# Editing an antibody Fv against nucleoid-associated protein GXZ93_06075

The starting design was an antibody Fv that sat against an acidic helix and neighbouring loops of its target, the nucleoid-associated protein GXZ93_06075 from Actinomycetota.

Target sequence: MGFNYGDLMKQAKAMQRQLDKIREEIKGMVFEASSGGGAVKVKVDGEQVVREVKIEKEVIDSDDIEMLEDLVLVAINDAINKSKEEYKAKMSSITGGINMPGMF

Starting design: VH: QVQLVQSGAEVKKPGASVKVSCKGSGYINKSLSMHWVRQAPGQRLEWIGEIRLFRQTARYNQKFKGRVTLTVDISASTAYMELSSLRSEDTAVYYCARLDADELTLYIWGQGTLVTVSS VL: DVVMTQSPLSLPVTPGEPASISCRSSQSLLKSPGKNRLNWYLQKPGQSPQLLIYGASNRASGVPDRFSGSGSGTDFTLKISRVEAEDVGVYYCMQRVKHPLTFGQGTKVEIK

Here is the predicted structure of the unmutated complex.
């Protein structure tokens, strides 16, 4: 058996440091999405906290408040998805897309 | 990758029910609602109803008077339309169509499902 | 219900010639300032409807620039500057200002 456990542990620590660095980079990022042709705009950060919701007055229809609520939901979920997809992409570039049990 | 795929053609007798499925590609969080539209032979397109995907509430054309039920399975990215107490006049091609949250329009349509009601 | 009326119902055209289709609604289709909730669809033989124009005048993605929409309120027009063979089918206008959503009767465009 040719593996040196000391070298394996160094590789594991190096990968963990790269993963932590990615988490910190994404944490400072902002992900934007919109709905209603830009009438609803949302910003979400890398920790999936909603930071901003902007709604243009002309999209507001007192006879159909459910439409406005649905547009906000769509924009928020889209921004959260962007945050998740960016995290996946950065993680995949480090792991090569391979799941290594016991490393994480 | 933006596609809606519907279940296959059905032949039914009067008084029966039919349930048509409409599967999306998993992008349902960009969709506001799923609409259902039918077209009888030689007739114009006719709106059946819509289901708001996240809210999971439906709105129906009163012409169908409680014979239609719209549902959605978000985890399977699949919407369903069930039409009960079928009549020969219900023979039509049934379409699903997605309301796009950006343009607020029915942009992507399924391929259609022929439902034939005959005695 | 908002009644949608198209004219003509049948439109035979020569390839390369222009075509024009009218759509009238029984009620105004303005939902908000400058926003008409009117769409145009083409249903080619054996296919599902495909969106051509939304908001009365906006071409959908991938739609050739020979298609244009105009009009506001209750009167709308779809124009094809030069009809091509692949343009055959039935054209529908649709309103989305009130439930139930309603469509015009359709205009069948045929090449002669």
């Amino acid at each position: 058996m040719g593996f040196n456990y000391g070298d394996l542990m160094k590789q594991a620590k190096a990968m963990q440091r790269q993963l932590d660095k990615i988490r910190e980079e994404i944490k400072g990022m902002v992900f934007e999405a919109s709905s209603g042709g830009g009438a609803v705009k949302v910003k979400v950060d890398g920790e999936q906290v909603v930071r901003e919701v902007k709604i243009e007055k002309e999209v507001i229809d007192s006879d159909d408040i459910e439409m406005l609520e649905d547009l906000v939901l769509v924009a928020i979920n889209d921004a959260i998805n962007k945050s998740k997809e960016e995290y996946k992409a950065k993680m995949s570039s480090i792991t090569g897309g391979i799941n290594m049990p016991g490393m994480f | 990758q933006v596609q809606l795929v519907q279940s296959g053609a059905e032949v039914k007798k009067p008084g029966a029910s039919v349930k048509v499925s409409c599967k999306g590609s998993g992008y349902i969080n960009k969709s506001l609602s799923m609409h259902w539209v039918r077209q009888a032979p030689g007739q114009r397109l006719e709106w059946i109803g819509e289901i708001r995907l996240f809210r999971q509430t439906a709105r129906y054309n009163q012409k169908f008077k409680g014979r239609v039920t719209l549902t959605v399975d978000i985890s399977a990215s699949t919407a369903y339309m069930e039409l009960s107490s079928l009549r020969s006049e219900d023979t039509a091609v049934y379409y699903c169509a997605r309301l796009d949250a950006d343009e607020l329009t029915l942009y992507i349509w399924g391929q259609g499902t022929l439902v034939t009601v005959s005695s | 219900d908002v009644v949608m009326t198209q004219s003509p119902l049948s439109l035979p055209v020569t390839p390369g010639e222009p075509a024009s289709i009218s759509c009238r609604s029984s009620q105004s289709l303005l939902k908000s300032p400058g926003k008409n909730r009117l769409n145009w669809y083409l249903q080619k033989p054996g296919q599902s409807p495909q969106l051509l124009i939304y908001g009365a005048s906006n071409r959908a993605s991938g739609v050739p620039d020979r298609f244009s929409g105009s009009g506001s309120g209750t009167d709308f027009t779809l124009k094809i500057s030069r009809v091509e063979a692949e343009d055959v089918g039935v054209y529908y206008c649709m309103q989305r200002v009130k439930h139930p959503l309603t469509f015009g009767q359709g205009t069948k465009v045929e090449i002669k």

Binder residues carry the prefix H: (heavy chain) or L: (light chain) and are numbered sequentially along each chain; unprefixed residues belong to the target. All structures and binding effects here were computed rather than measured, and may be mistaken.

H:Leu32 lay against Met67, Asp70 and Leu71, and H:Phe54 against Leu73. Salt bridges joined H:Lys30 to Asp78, H:Arg52 to Asp70, H:Arg55 to Glu69 and Asp70, and L:Lys31 to Asp61. In CDR-H3, H:Ala101 and H:Asp102 made backbone hydrogen bonds with Gly36 and Gly37. Each mutant was compared with the parent, meaning the best design up to that point.

## Proline in place of H:Asn29

Proline in place of H:Asn29 was evaluated for its effect on binding, and the prediction was neutral. This CDR-H1 asparagine had only grazed Val74, Asn77, Asp78 and Asn81, so there was probably little to lose. Proline grazed Val74 alone, H:Lys30 settled against that valine, and the parent was kept.

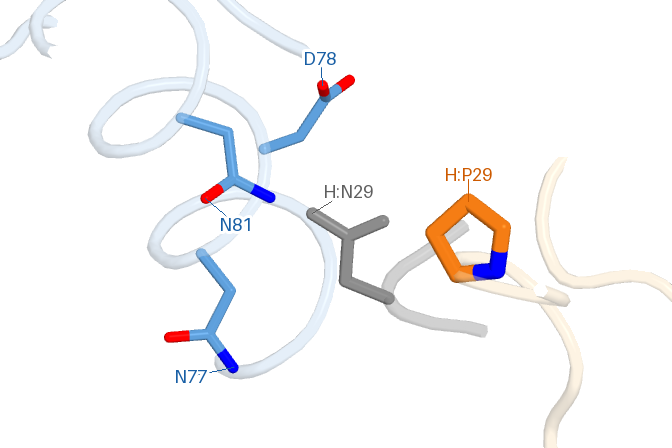
Proline (orange) in place of H:Asn29 (gray), with target residues Asn77, Asp78 and Asn81 in blue. These views use one predicted model apiece and draw its polar contacts as dashes; only those that persist from model to model count as bonds in the text.

## Arginine in place of H:Leu32, histidine in place of H:Asp102

For arginine in place of H:Leu32 with histidine in place of H:Asp102, the predicted effect was unfavorable for binding. The leucine had covered Met67, Asp70 and Leu71, and the aspartate's backbone had bonded to Gly37. The mutant could not be placed reliably and was dropped. A charge may have suited the leucine's largely nonpolar patch poorly, but either edit could have been responsible.

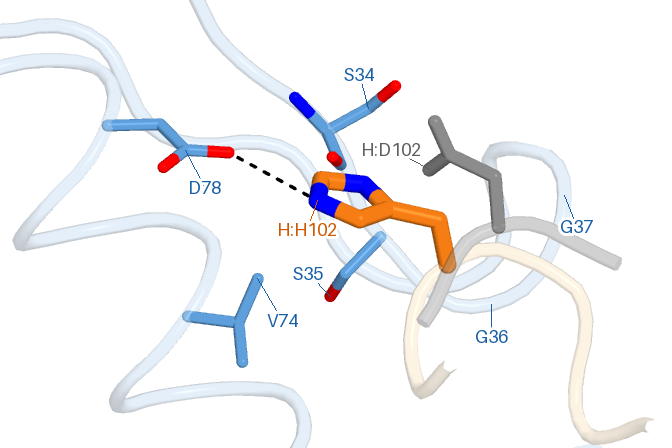
Histidine in place of H:Asp102, with target residues Ser34 to Gly37, Val74 and Asp78.

## Methionine in place of H:Arg52, histidine in place of H:Arg55

Given methionine in place of H:Arg52 and histidine in place of H:Arg55, binding was expected to be about unaltered. Both CDR-H2 positions lost their salt bridges, but methionine rested on Met67 and Asp70, and histidine hydrogen-bonded to Glu69 and Asp70. H:Thr57 also bonded to Glu66, and H:Arg59 paired with Asp64. These replacements may have offset the losses; the parent stayed.

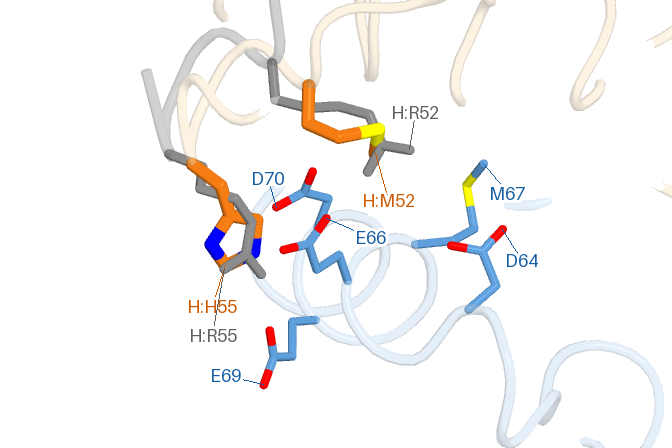
Methionine in place of H:Arg52 and histidine in place of H:Arg55, with target residues Asp64, Glu66, Met67, Glu69 and Asp70.

## Leucine in place of H:Asn29

With leucine in place of H:Asn29, predicted binding was essentially unchanged. Leucine leaned on Asn81, which the asparagine had only brushed, and H:Phe54 reached Asn77. The extra packing apparently mattered little, and the edit was not kept.

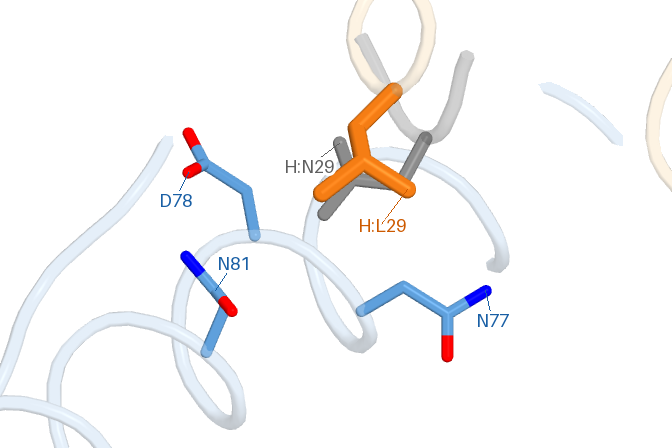
Leucine in place of H:Asn29, with target residues Asn77, Asp78 and Asn81.

## Arginine in place of H:Asn29, asparagine in place of H:Ser31

Arginine in place of H:Asn29 and asparagine in place of H:Ser31 were evaluated together, and the computed call was neutral. Arginine turned a faint contact with Asp78 into a salt bridge, while H:Asn31, like the serine, scarcely reached Val74. Asp78 already had a partner in H:Lys30, so a second may have added little. Neither edit was adopted here.

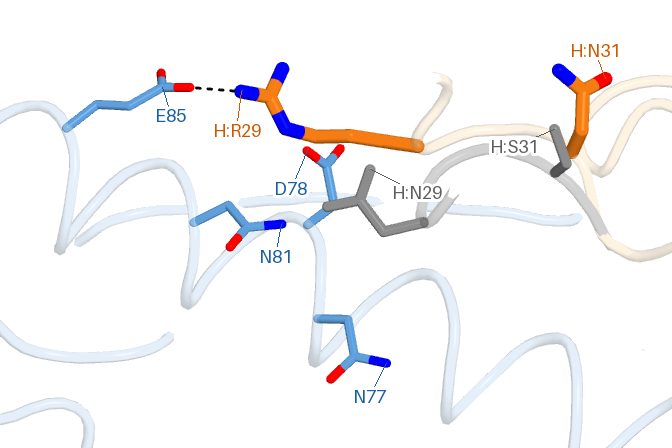
Arginine in place of H:Asn29 and asparagine in place of H:Ser31, with target residues Asn77, Asp78, Asn81 and Glu85.

## Glutamate in place of H:Leu32, isoleucine in place of H:Leu104

The modelled effect of glutamate in place of H:Leu32 with isoleucine in place of H:Leu104 was unfavorable for binding. No dependable pose emerged, and the parent stood. Glutamate would have put a negative charge where leucine had met Met67, Leu71 and the acidic Asp70, a plausible penalty. The edit at H:Leu104, which had lightly touched Leu71, could also have contributed.

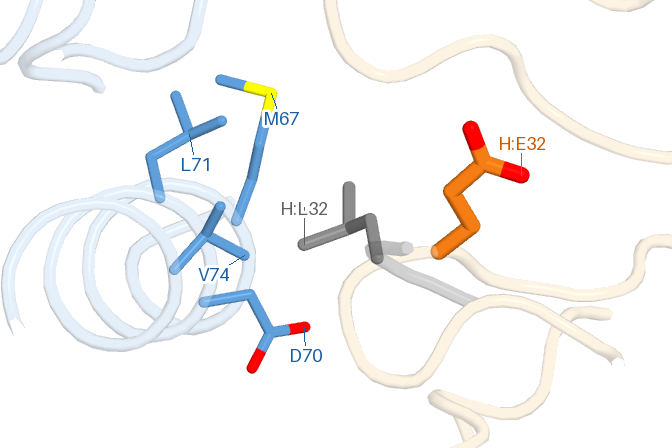
Glutamate in place of H:Leu32, with target residues Met67, Asp70, Leu71 and Val74.

## Glutamate in place of H:Asp102

Given glutamate in place of H:Asp102, the model expected much the same binding. The hydrogen bond to Gly37 survived, and because it ran between backbones, a longer acidic side chain probably made little difference. The aspartate was retained.

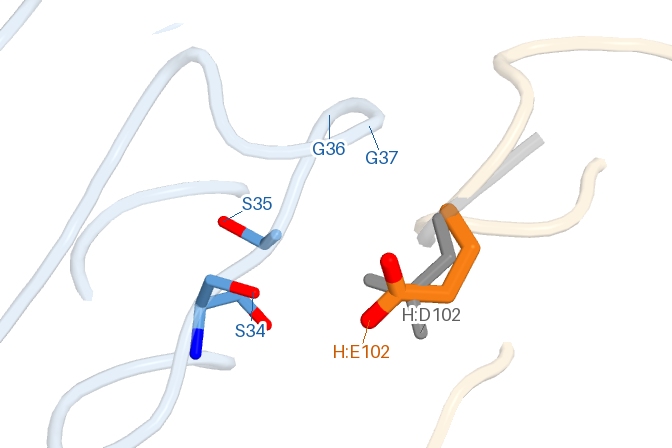
Glutamate in place of H:Asp102, with target residues Ser34, Ser35, Gly36 and Gly37.

## Tyrosine in place of H:Ala101

Following the edit to tyrosine in place of H:Ala101, computed binding stayed about level. Tyrosine preserved the backbone bond to Gly36 and the contact with Val74, and extended to Ser35. However, H:Lys30 lost its salt bridge to Asp78, perhaps cancelling the gain. The alanine stayed.

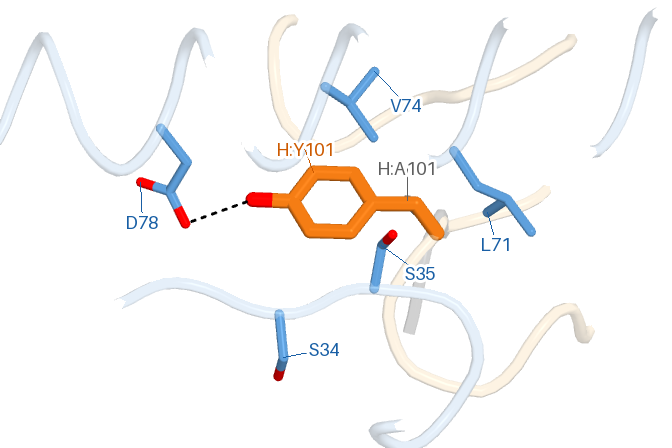
Tyrosine in place of H:Ala101, with target residues Ser34, Ser35, Leu71, Val74 and Asp78.

## Serine in place of H:Leu104

Serine in place of H:Leu104 was assessed, and the prediction for binding was unfavorable. The mutant had no trustworthy placement and was discarded. The leucine's glancing contact with Leu71 hardly explained this, although its nonpolar bulk may have supported the shape of CDR-H3.

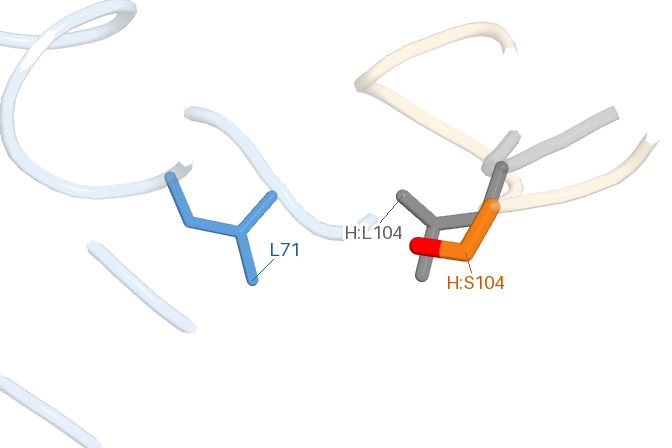
Serine in place of H:Leu104, with target residue Leu71.

## Threonine in place of H:Ile28

For threonine in place of H:Ile28, the predicted effect was favorable for binding, and this mutant became the parent. Neither residue touched the target consistently, so the effect was presumably indirect, perhaps through the shape of CDR-H1. H:Arg59 gained a hydrogen bond to the backbone of Asp63, H:Leu32 left Asp70, and L:Lys31 exchanged its Asp61 salt bridge for packing against Glu58.

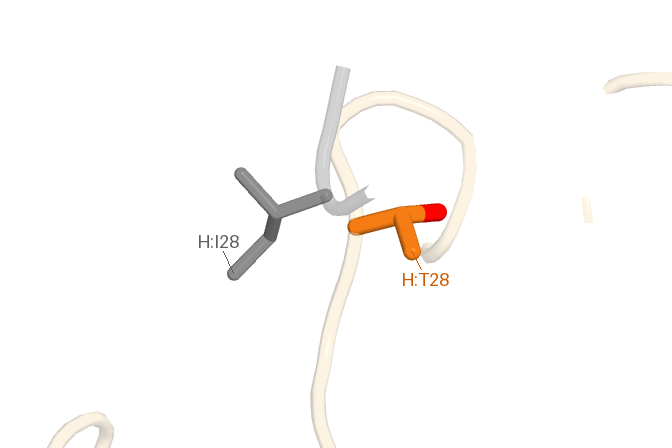
Threonine in place of H:Ile28, with no target residue near enough to draw.

## Proline in place of H:Leu32, asparagine in place of L:Lys31

Given proline in place of H:Leu32 and asparagine in place of L:Lys31, binding was expected to improve, and both edits were carried forward. The pose shifted: proline lay on Asp70 and Val74 where leucine had lain on Met67, and in CDR-L1 asparagine met Asp61 where lysine had met Glu58.

H:Arg52 left Asp64 and Met67 for a salt bridge with Glu66, H:Phe54 gained contact with Leu73, and H:Glu50 was no longer close to the like charge of Asp64. The new seating may have matched the charges better, but neither edit could be credited alone.

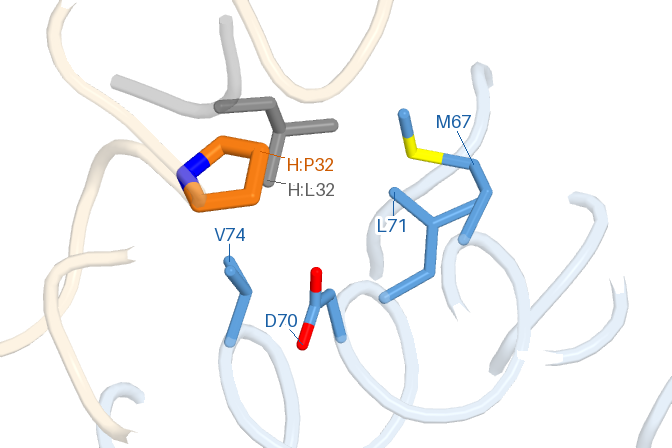
Proline in place of H:Leu32, with target residues Met67, Asp70, Leu71 and Val74.

## Isoleucine in place of L:Asn31

With isoleucine in place of L:Asn31, predicted binding was greatly reduced. Asparagine had rested against Asp61, whereas the mutant found no reliable pose. A branched, nonpolar side chain was probably a poor neighbour for this acidic target loop, and the asparagine was kept.

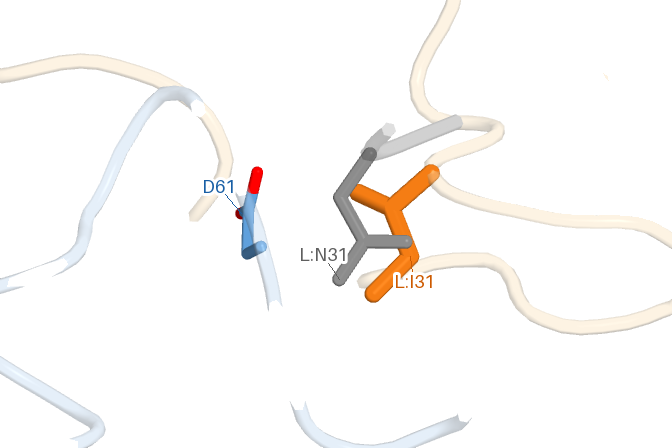
Isoleucine in place of L:Asn31, with the mutant laid onto the parent's pose beside target residue Asp61.

## Leucine in place of L:Pro33

Leucine in place of L:Pro33 was evaluated, and the modelled call was neutral. Leucine kept the proline's contacts with Glu58, Ile60 and Asp61 and added Val59. L:Asn31 also hydrogen-bonded to Asp61, and H:Lys30 packed against Asp78. The added contacts brought no evident benefit, and the parent remained.

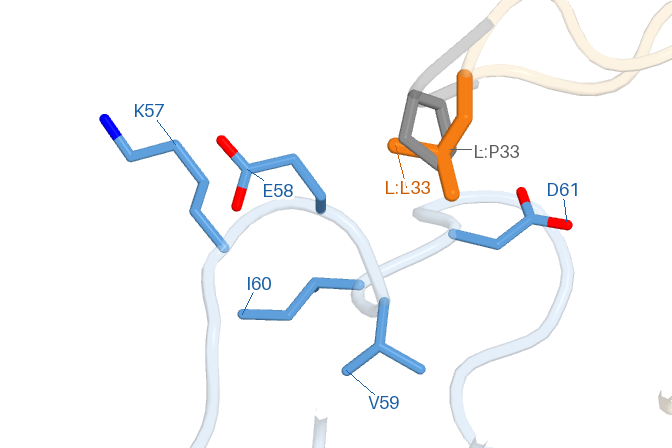
Leucine in place of L:Pro33, with target residues Lys57 to Asp61.

## Aspartate in place of H:Phe54, glycine in place of H:Leu99

The computed effect of aspartate in place of H:Phe54 with glycine in place of H:Leu99 was strongly unfavorable for binding. Phenylalanine had covered Leu73, Val74 and Asn77, and the CDR-H3 leucine had sat on Met67. The mutant lacked a credible pose and was dropped. Lost hydrophobic packing and a new acid beside an acidic helix were likely causes, though the edits were not tested separately.

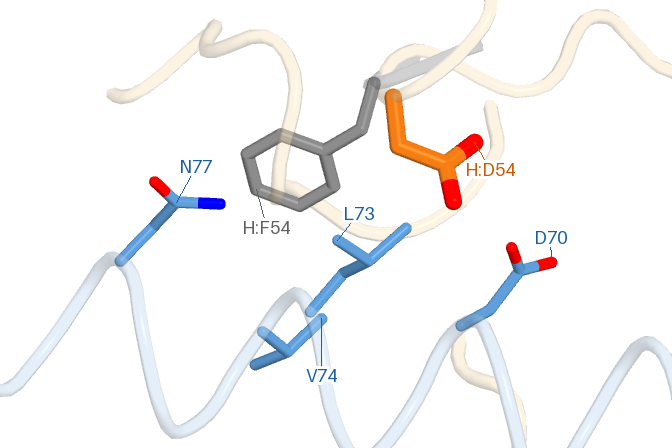
Aspartate in place of H:Phe54, with the mutant laid onto the parent's pose beside target residues Asp70, Leu73, Val74 and Asn77.

## Arginine in place of L:Asn31

Given arginine in place of L:Asn31, the model expected diminished binding, so the parent stayed. Arginine kept the contact with Asp61 and formed a salt bridge to it, as did L:Arg37. Meanwhile L:Ser32 met Glu58 but lost its hydrogen bonds to Asp61 and Ser62. That network may have been worth more than the new charge pairs.

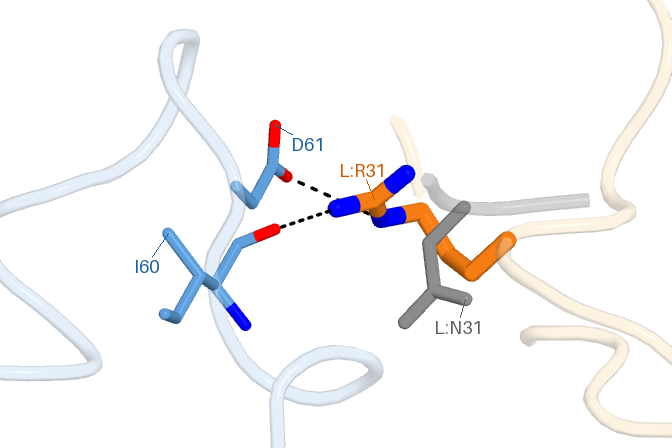
Arginine in place of L:Asn31, with the parent laid onto the mutant's pose beside target residues Ile60 and Asp61.

## Arginine in place of H:Asn29

Following the edit to arginine in place of H:Asn29, predicted binding was enhanced, and the mutant became the parent. Asparagine had by now rested on Asp78, yet arginine held no steady contact. H:Lys30 packed against Val74 and Asp78, and H:Asp102 regained its backbone bond to Gly37, while H:Pro32 eased away from Asp70 and Val74 and L:Ser32 lost a backbone bond to Asp61.

The benefit may have come from these adjustments or from longer-range attraction to the acidic surface. The same edit had been neutral alongside H:Asn31 in the starting design, so its value seemed to depend on context.

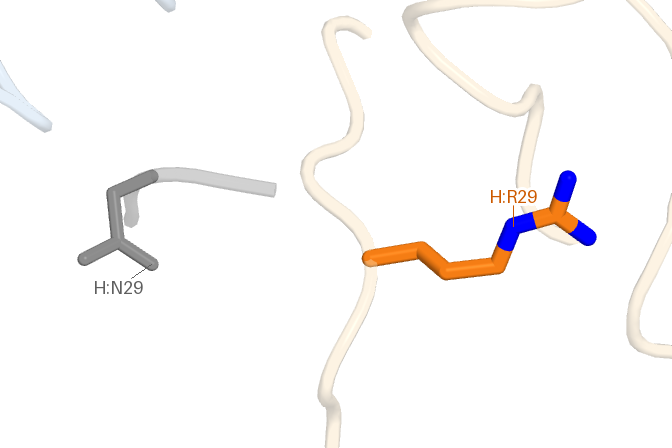
Arginine in place of H:Asn29, with the parent laid onto the mutant's pose and no target residue near enough to draw.

## Histidine in place of H:Pro32

Histidine in place of H:Pro32 was evaluated, and the prediction for binding was strongly unfavorable. Proline had only skimmed Met67, Asp70 and Val74; histidine pressed on the first two and hydrogen-bonded to Asp70. H:Arg55 and H:Leu104 also gained contacts, but H:Lys30 lost its packing on Val74 and Asp78, and H:Arg52 its packing on Glu66. The larger polar ring may have unseated these neighbours, and the proline was kept.

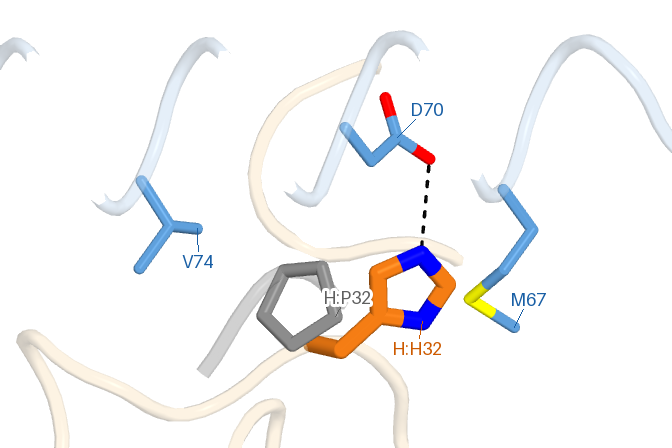
Histidine in place of H:Pro32, with target residues Met67, Asp70 and Val74.

## The resulting design and what the target favored

Best design overall: VH: QVQLVQSGAEVKKPGASVKVSCKGSGYTRKSPSMHWVRQAPGQRLEWIGEIRLFRQTARYNQKFKGRVTLTVDISASTAYMELSSLRSEDTAVYYCARLDADELTLYIWGQGTLVTVSS VL: DVVMTQSPLSLPVTPGEPASISCRSSQSLLNSPGKNRLNWYLQKPGQSPQLLIYGASNRASGVPDRFSGSGSGTDFTLKISRVEAEDVGVYYCMQRVKHPLTFGQGTKVEIK

It carried threonine in place of H:Ile28, arginine in place of H:Asn29, proline in place of H:Leu32 and asparagine in place of L:Lys31. Its predicted binding was far better than that of the starting design, with moderate confidence in the modelled interface.

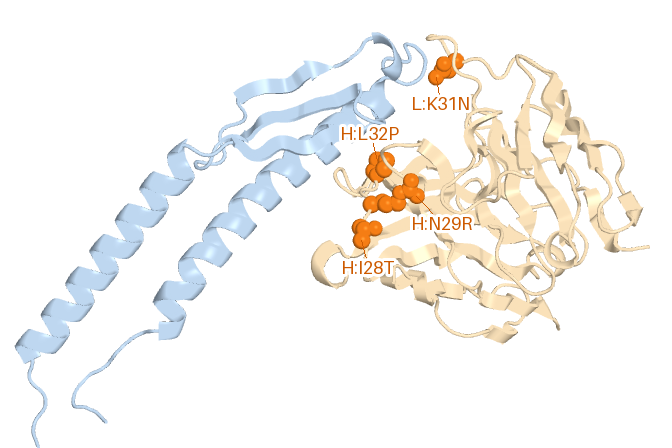
The whole final complex, with the target pale blue, the binder pale orange and the side chains that differ from the start as orange spheres.

The predictions favored a binder that covered the helix's nonpolar face and met its acids with positive charges. H:Phe54 lay on Leu73 and Val74, H:Leu99 on Met67, and H:Leu104 on Met67 and Leu71. Around them, H:Lys30 paired with Asp78, and H:Arg52, H:Arg55 and H:Arg59 shared Glu66, Glu69 and Asp70, although H:Met52 with H:His55 had been tolerated in the starting design.

The target's loops were held largely by hydrogen bonds. H:Ala101 and H:Asp102 met Gly36 and Gly37 through their backbones and tolerated tyrosine and glutamate, respectively. Beside Asp61 and Ser62, the predictions favored the small, polar L:Asn31 next to L:Ser32, with proline or leucine following. In CDR-H1 they favored the design with compact H:Pro32, along with H:Thr28 and H:Arg29, which seemed to help indirectly.

The predictions argued against histidine in place of H:Pro32, isoleucine or arginine in place of L:Asn31, and serine in place of H:Leu104. Less certainly, since those edits came in pairs, they argued against a charge at heavy-chain position 32 and against removing the hydrophobic side chains of H:Phe54 and H:Leu99. A new salt bridge or hydrogen bond was no assurance of better predicted binding when neighbouring contacts gave way.